# Redesigning an antibody Fv against a Burkholderia GYD family protein

The target is a GYD family protein from Burkholderia: MPAFVMLTRLSSDAVKTPGKLAELEHHAIHRLQKTCGPVEWVHNFALMGGYDYLDIFIAPDLDTAFKISAGMRTLGHASVEIFPAVDWKTFKALVATLG

The starting Fv, numbered sequentially along each chain: VH: EVQLLESGPELVRLGASVKVSCKASGYKYTNYEDYWVKQSHGKSLEWIGYISSKFEWPSYNQKFKGKATLTVDKSSSTAFMHLNSLTSEDSAVYYCAREVFPQKNNDQLFYWGQGTSVTVSS VL: DIVMTQAAPSVPVTPGESVSISCRSSKSFDDILLIYLIYWFLQRPGQSPQLLIYRNTDLQSGVPDRFSGSGSGTAFTLRISKVEAEDVGVYYCMQDDFTPSTFGGGTKLDVK

Every structure here is computed, and every verdict on binding is a prediction rather than a measurement.

## Round 1: H:N31Q/S52Y/F55D

H: and L: mark the antibody's heavy and light chains; unprefixed residues are the target's. H:Asn31 in CDR-H1 hydrogen-bonds to Gln33. In CDR-H2, H:Ser52 grazes His26 and H:Phe55 rests on Ile29. Do these mutations enhance predicted binding?

Result: No, it is essentially unaltered, and the starting design remains the incumbent. H:Gln31 keeps Gln33 and adds a hydrogen bond to the Val39 backbone, while H:Tyr52 reaches Ile29 and Gln33. H:Asp55 lands near the similarly charged Glu25, which may cancel those gains.

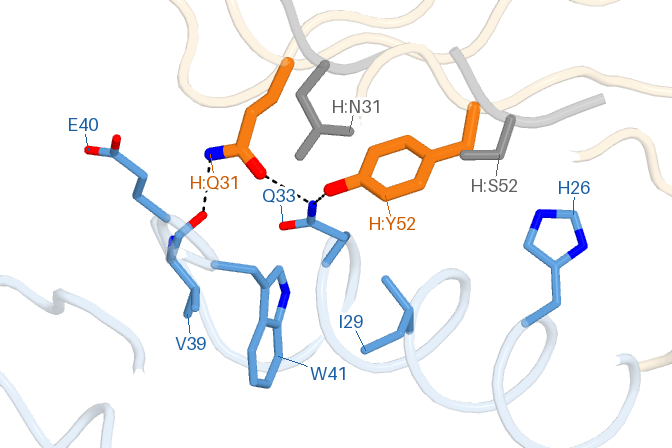
H:N31Q and H:S52Y near Ile29, Gln33 and Val39, with old side chains gray, new ones orange and target residues blue. These views use one predicted model apiece and draw its polar contacts as dashes; the text goes by what most predictions agree on, which may be fewer bonds.

## Round 2: H:F55M, L:D96Y

H:Phe55 covers Ile29. L:Asp96 in CDR-L3 hydrogen-bonds to His30 and forms a salt bridge with Lys34. Does this pair raise predicted binding?

Result: It doesn't; it lowers it. The variant cannot be placed reliably on the target, so there are no contacts to interpret. Removing the charge that pairs with Lys34 is one plausible cause.

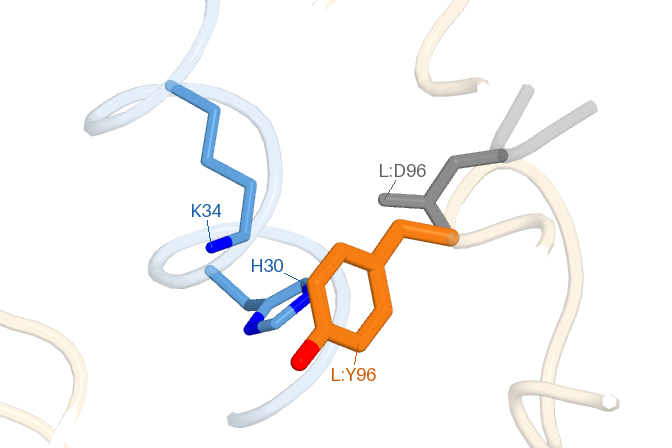
L:D96Y with His30 and Lys34.

## Round 3: H:S52Y/Q103L

H:Ser52 only brushes His26, and H:Gln103 in CDR-H3 has no consistent partner. Is this a favourable change?

Result: Yes, it is predicted to be favourable, and it becomes the incumbent. H:Tyr52 lies against Ile29, Gln33 and Trp41, hydrogen-bonding to Gln33. H:Leu103 settles onto Met1, Pro38, Val39 and Glu40. Burying this largely nonpolar patch probably helps, though neither mutation is tested alone.

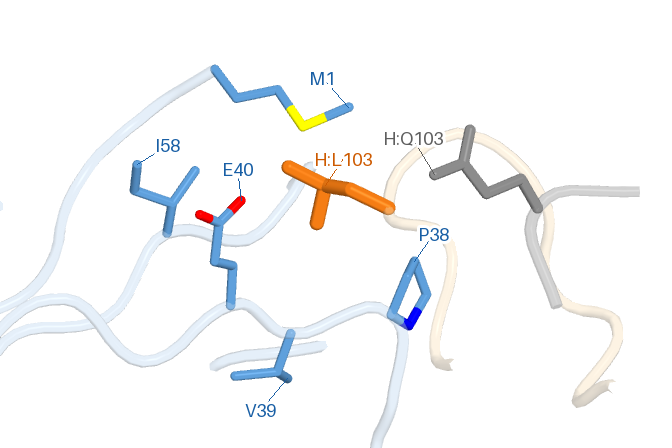
H:Q103L by Met1, Pro38, Val39 and Glu40, with the old binder laid onto the new pose.

## Round 4: H:K54F/W57F, L:I35P

In CDR-H2, H:Lys54 forms a salt bridge with Glu40, and H:Trp57 touches Glu25, His26, Ile29 and Asn44. L:Ile35 in CDR-L1 sits on Thr35. Is binding enhanced?

Result: Yes, predicted binding is enhanced, and all three mutations carry forward. H:Phe54 spreads along the strand from Trp41 to Asn44, H:Phe57 concentrates on His26, and L:Pro35 keeps Thr35. Nearby, H:Thr30 gains a hydrogen bond to Glu40 and H:Asn31 one to the Trp41 backbone. Broad coverage of the strand may be worth more than the lost salt bridge.

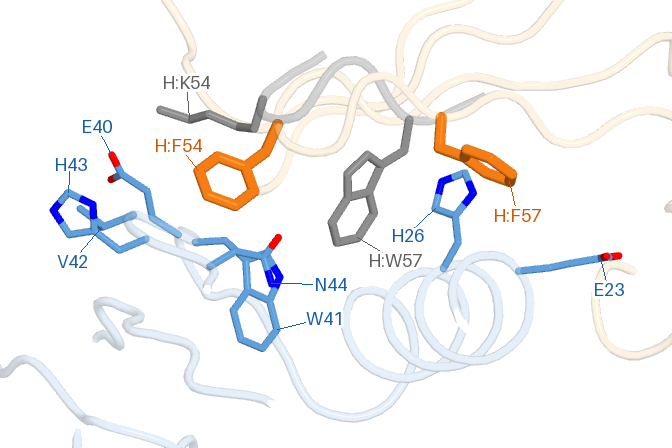
H:W57F and H:K54F with His26 and the stretch from Glu40 to Asn44.

## Round 5: H:N31D/F55G, L:P35I

H:Asn31 contacts Glu40 and Trp41, H:Phe55 covers Ile29, Trp41 and Asn44, and L:Pro35 touches Thr35. Do these mutations raise binding?

Result: They don't; predicted binding falls sharply. H:Asp31 keeps the bond to the Trp41 backbone, but H:Thr30 loses Glu40, perhaps because the new charge repels that glutamate. H:Gly55 makes no lasting contact and may loosen its loop. L:Ile35 still meets Thr35.

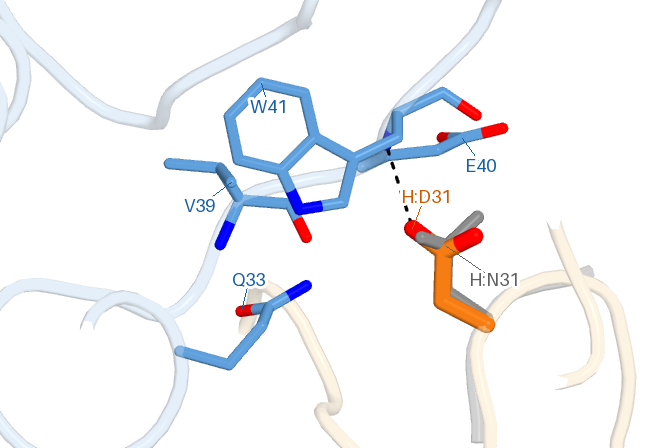
H:N31D near Val39, Glu40 and Trp41.

## Round 6: H:F57G/L103I

H:Phe57 leans on His26 and hydrogen-bonds to it through its backbone. H:Leu103 touches Met1, Pro38, Val39 and Ile58. Would this pair be favourable?

Result: No, the prediction is unfavourable. H:Ile103 keeps most of the patch, trading Ile58 for Pro60, whereas H:Gly57 hardly reaches His26. Uncovering that histidine looks the likelier cost.

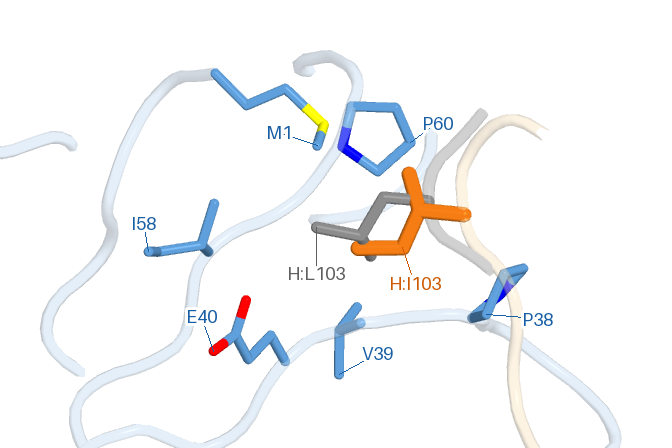
H:L103I among Met1, Pro38, Val39, Ile58 and Pro60.

## Round 7: H:Y35A, L:D97N

H:Tyr35 in CDR-H1 rests on His30 and hydrogen-bonds to Lys34. L:Asp97 in CDR-L3 holds Arg31 by a salt bridge and a backbone hydrogen bond. Does the variant enhance binding?

Result: No, predicted binding is diminished. H:Ala35 is too short to reach either partner, and L:Asn97 keeps only the backbone bond. Both lose contact with the target's helix, so this round cannot separate their effects.

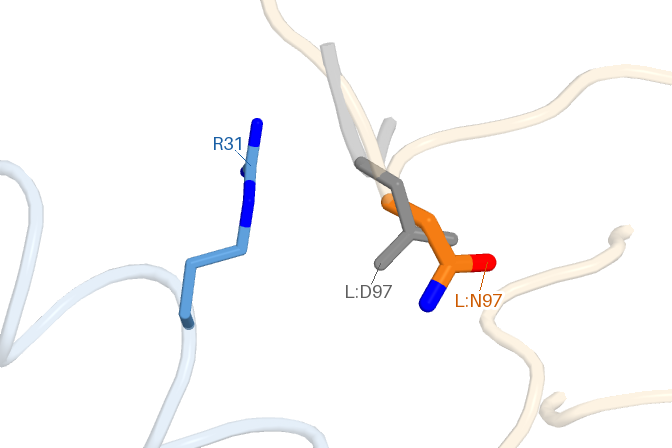
L:D97N beside Arg31.

## Round 8: H:Y50L/E99P

H:Tyr50 in CDR-H2 spans His26 and His30, while H:Glu99 in CDR-H3 forms a salt bridge with Lys34. Do these mutations raise predicted binding?

Result: They don't; they lower it. H:Leu50 just skims His30, and H:Pro99 touches Lys34 but offers no charge. Losing either the ring or the acid could explain the drop.

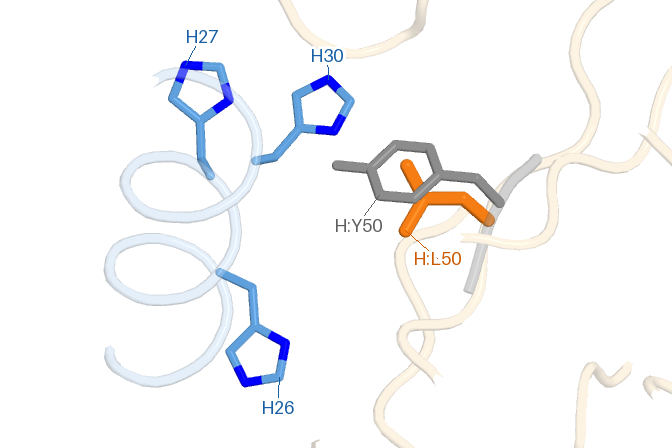
H:Y50L with His26, His27 and His30.

## Round 9: H:F101Q, L:D96W

H:Phe101 in CDR-H3 lies against Gln33, and L:Asp96 engages His30 and Lys34. Is the change favourable?

Result: No, it is predicted to be strongly unfavourable. H:Gln101 contacts Gln33 and Pro38. L:Trp96 presses against His30 and Lys34, but without the hydrogen bond or salt bridge. Together with round 2, this suggests that bulk cannot replace the aspartate, although each round includes a second mutation.

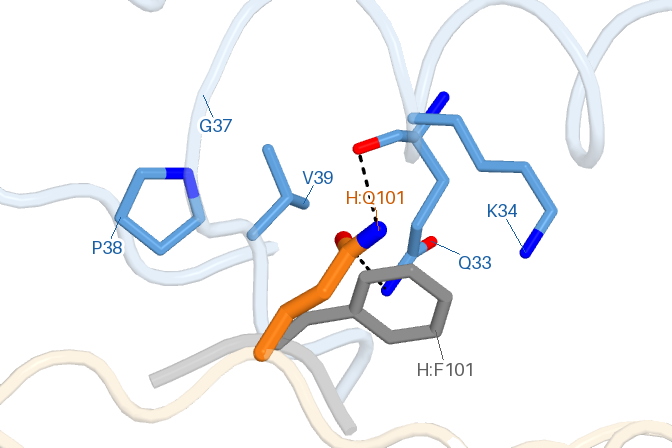
H:F101Q near Gln33, Lys34 and Pro38.

## Round 10: H:F57L, L:L34Y

H:Phe57 sits on His26, and L:Leu34 in CDR-L1 touches Thr35, Thr74 and Leu75. Is predicted binding enhanced?

Result: No, it is essentially unaltered, and the incumbent stays. H:Leu57 retains the backbone bond to His26 and contacts Ala22, Glu25 and His26, while L:Tyr34 has no stable partner. Either both are tolerated or a gain at one offsets a loss at the other.

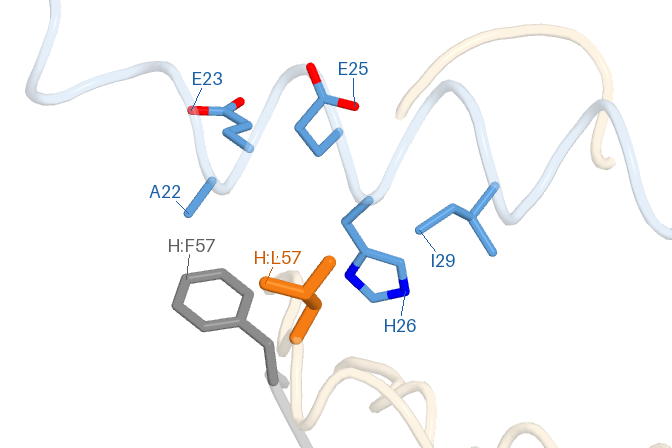
H:F57L by Ala22, Glu25 and His26.

## Round 11: H:P58A, L:D97T

H:Pro58 in CDR-H2 grazes His26, and L:Asp97 pairs with Arg31. Does this variant raise binding?

Result: It doesn't; predicted binding is flat, and neither mutation is kept. H:Ala58 has no regular contact, and L:Thr97 scarcely meets Arg31. That salt bridge appears dispensable, making H:Y35A the likelier cause of the drop in round 7.

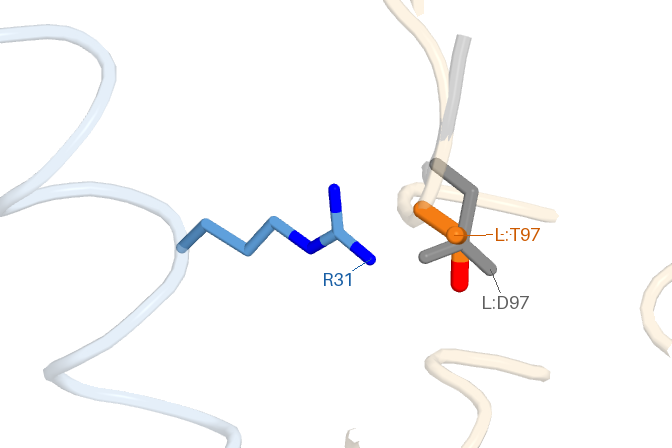
L:D97T beside Arg31.

## Round 12: H:Y50L, L:R55E

H:Tyr50 covers His26 and His30. L:Arg55 in CDR-L2 hydrogen-bonds to the Lys34 backbone. Would these mutations be favourable?

Result: No, the prediction is much worse. H:Leu50 keeps His26 but loses His30, and L:Glu55 makes only glancing contact with Lys34. Glutamate cannot donate a hydrogen bond to a backbone carbonyl as arginine can, which may compound the loss of the ring.

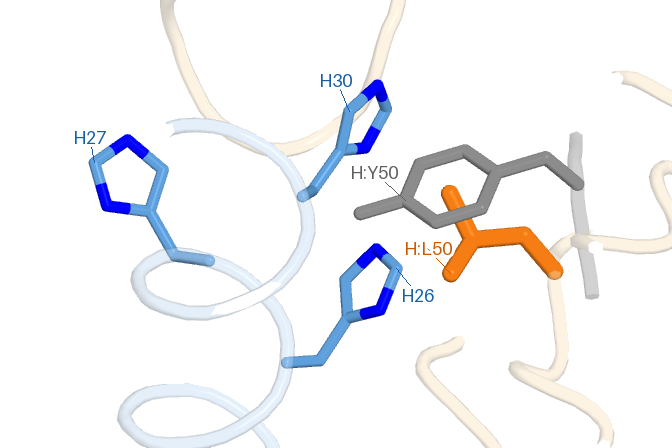
H:Y50L with His26, His27 and His30.

## Round 13: H:N31G/Y52V

H:Asn31 contacts Glu40 and Trp41, bonding to the latter's backbone. H:Tyr52 hydrogen-bonds to Gln33 and touches Trp41. Is binding enhanced?

Result: No, it is predicted to diminish. H:Gly31 loses its hold, H:Val52 contacts His26 and His30 instead, and H:Thr30 lets go of Glu40. The smaller residues probably weaken the grip on the strand.

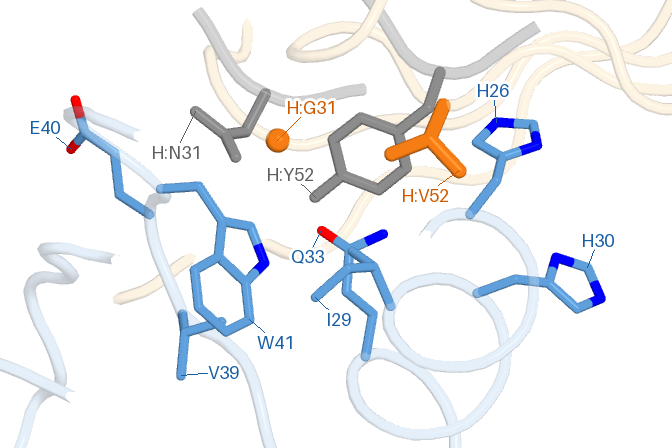
H:Y52V and H:N31G near His26, His30, Gln33, Glu40 and Trp41.

## Round 14: H:E33Y/F55D

H:Glu33 in CDR-H1 hydrogen-bonds to His30 and forms a salt bridge with Lys34. H:Phe55 covers Ile29, Trp41 and Asn44. Does this pair raise predicted binding?

Result: It does, and it becomes the incumbent. H:Tyr33 keeps a hydrogen bond to His30 while lying against both His30 and Lys34. H:Asp55 hydrogen-bonds to His26, as H:Tyr50 now does too. Lys34 still has H:Glu99 and L:Asp96, so a ring may serve better than a third acid. H:Asp55 sat near Glu25 in round 1, suggesting that its role depends on its neighbours.

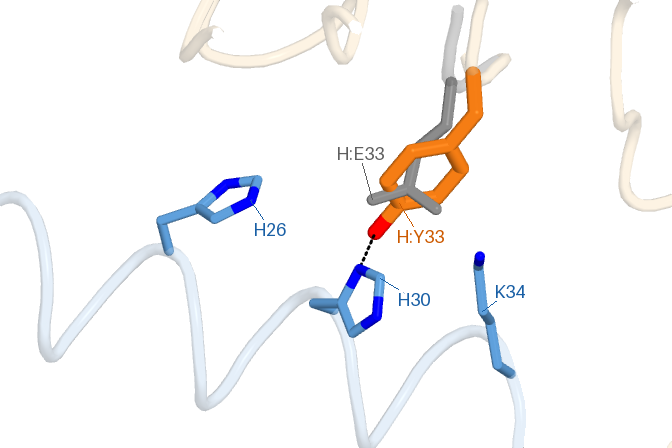
H:E33Y with His26, His30 and Lys34.

## Round 15: H:F57I, L:L34F

H:Phe57 now touches Glu23 and His26, and L:Leu34 nestles among Arg31, Thr35, Gly71 and Thr74. Is this change favourable?

Result: No, it is predicted to be unfavourable. H:Ile57 contacts Ala22 and His26, but L:Phe34 finds no lasting partner, and H:Tyr33 loses its bond to His30. Rings seem to fit poorly at L:34, although the similar loss of contact in round 10 brought no net predicted penalty. The contacts do not fully explain the difference.

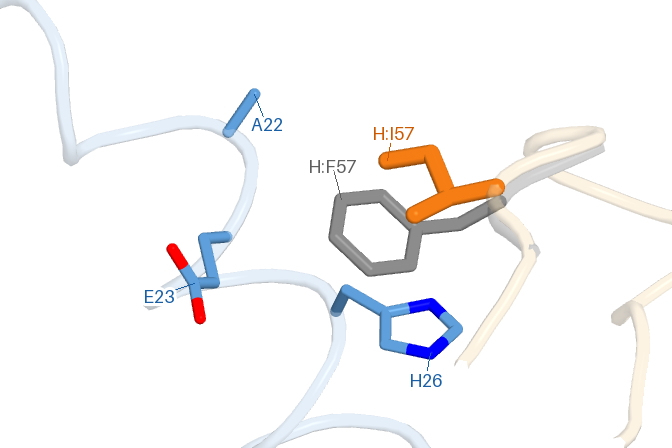
H:F57I by Ala22, Glu23 and His26.

## Round 16: H:N31R/F57S/L103V

H:Asn31 holds Glu40 and Trp41, H:Phe57 touches Glu23 and His26, and H:Leu103 covers Met1, Pro38 and Val39. Do these mutations enhance binding?

Result: No, predicted binding is greatly diminished. No dependable binding position emerges, so the reason is uncertain. Arginine may crowd the strand, while serine and valine offer less nonpolar surface.

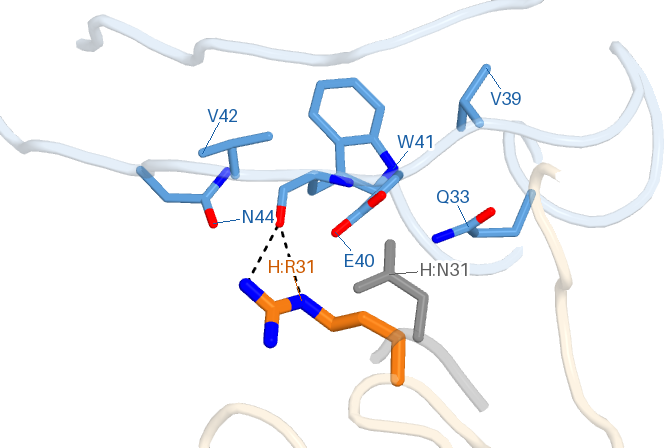
H:N31R near Val39, Glu40 and Trp41.

## The final design

The best design is the incumbent from round 14, carrying H:E33Y/S52Y/K54F/F55D/W57F/Q103L and L:I35P. It is predicted to bind far better than the starting Fv, with a confidently modelled interface.

Its sequence is: VH: EVQLLESGPELVRLGASVKVSCKASGYKYTNYYDYWVKQSHGKSLEWIGYIYSFDEFPSYNQKFKGKATLTVDKSSSTAFMHLNSLTSEDSAVYYCAREVFPLKNNDQLFYWGQGTSVTVSS VL: DIVMTQAAPSVPVTPGESVSISCRSSKSFDDILLPYLIYWFLQRPGQSPQLLIYRNTDLQSGVPDRFSGSGSGTAFTLRISKVEAEDVGVYYCMQDDFTPSTFGGGTKLDVK

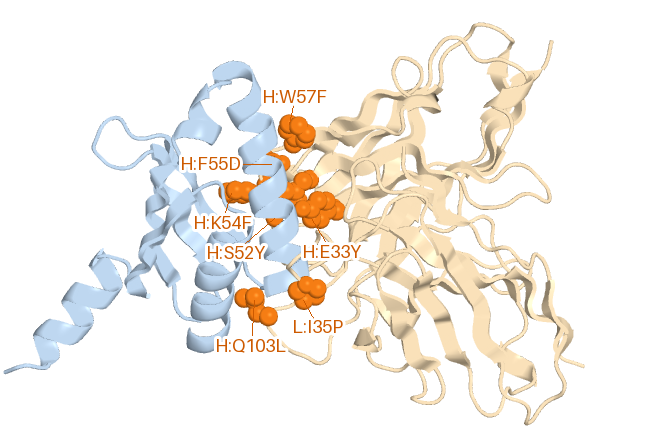
The final complex, with the target pale blue, the binder pale orange and side chains that differ from the start as orange spheres.

## What this target wants

Mutations always come in groups here, so preferences at single positions are inferences.

Along the helix carrying His26, His30 and Lys34, the predictions favour rings that can also hydrogen-bond: tyrosines at H:33, H:35 and H:50, with H:Tyr52 covering His26 and Ile29. They also favour keeping H:Glu99 and L:Asp96 against Lys34, whereas the salt bridge to Arg31 seems optional. Beside His26, aspartate suits H:55 in the final setting, and phenylalanine or possibly leucine suits H:57.

On the neighbouring loop and strand, the predictions favour nonpolar cover, with H:Leu103 on Met1, Pro38 and Val39 and H:Phe54 along Trp41 to Asn44. A neutral amide at H:31 supplies a hydrogen bond to the target's backbone.

The changes to avoid are those seen in variants predicted to bind worse: glycine or a charge at H:31, glycine at H:55, very small residues at H:35 or H:57, leucine at H:50, glutamate at L:55 and an aromatic in place of L:Asp96.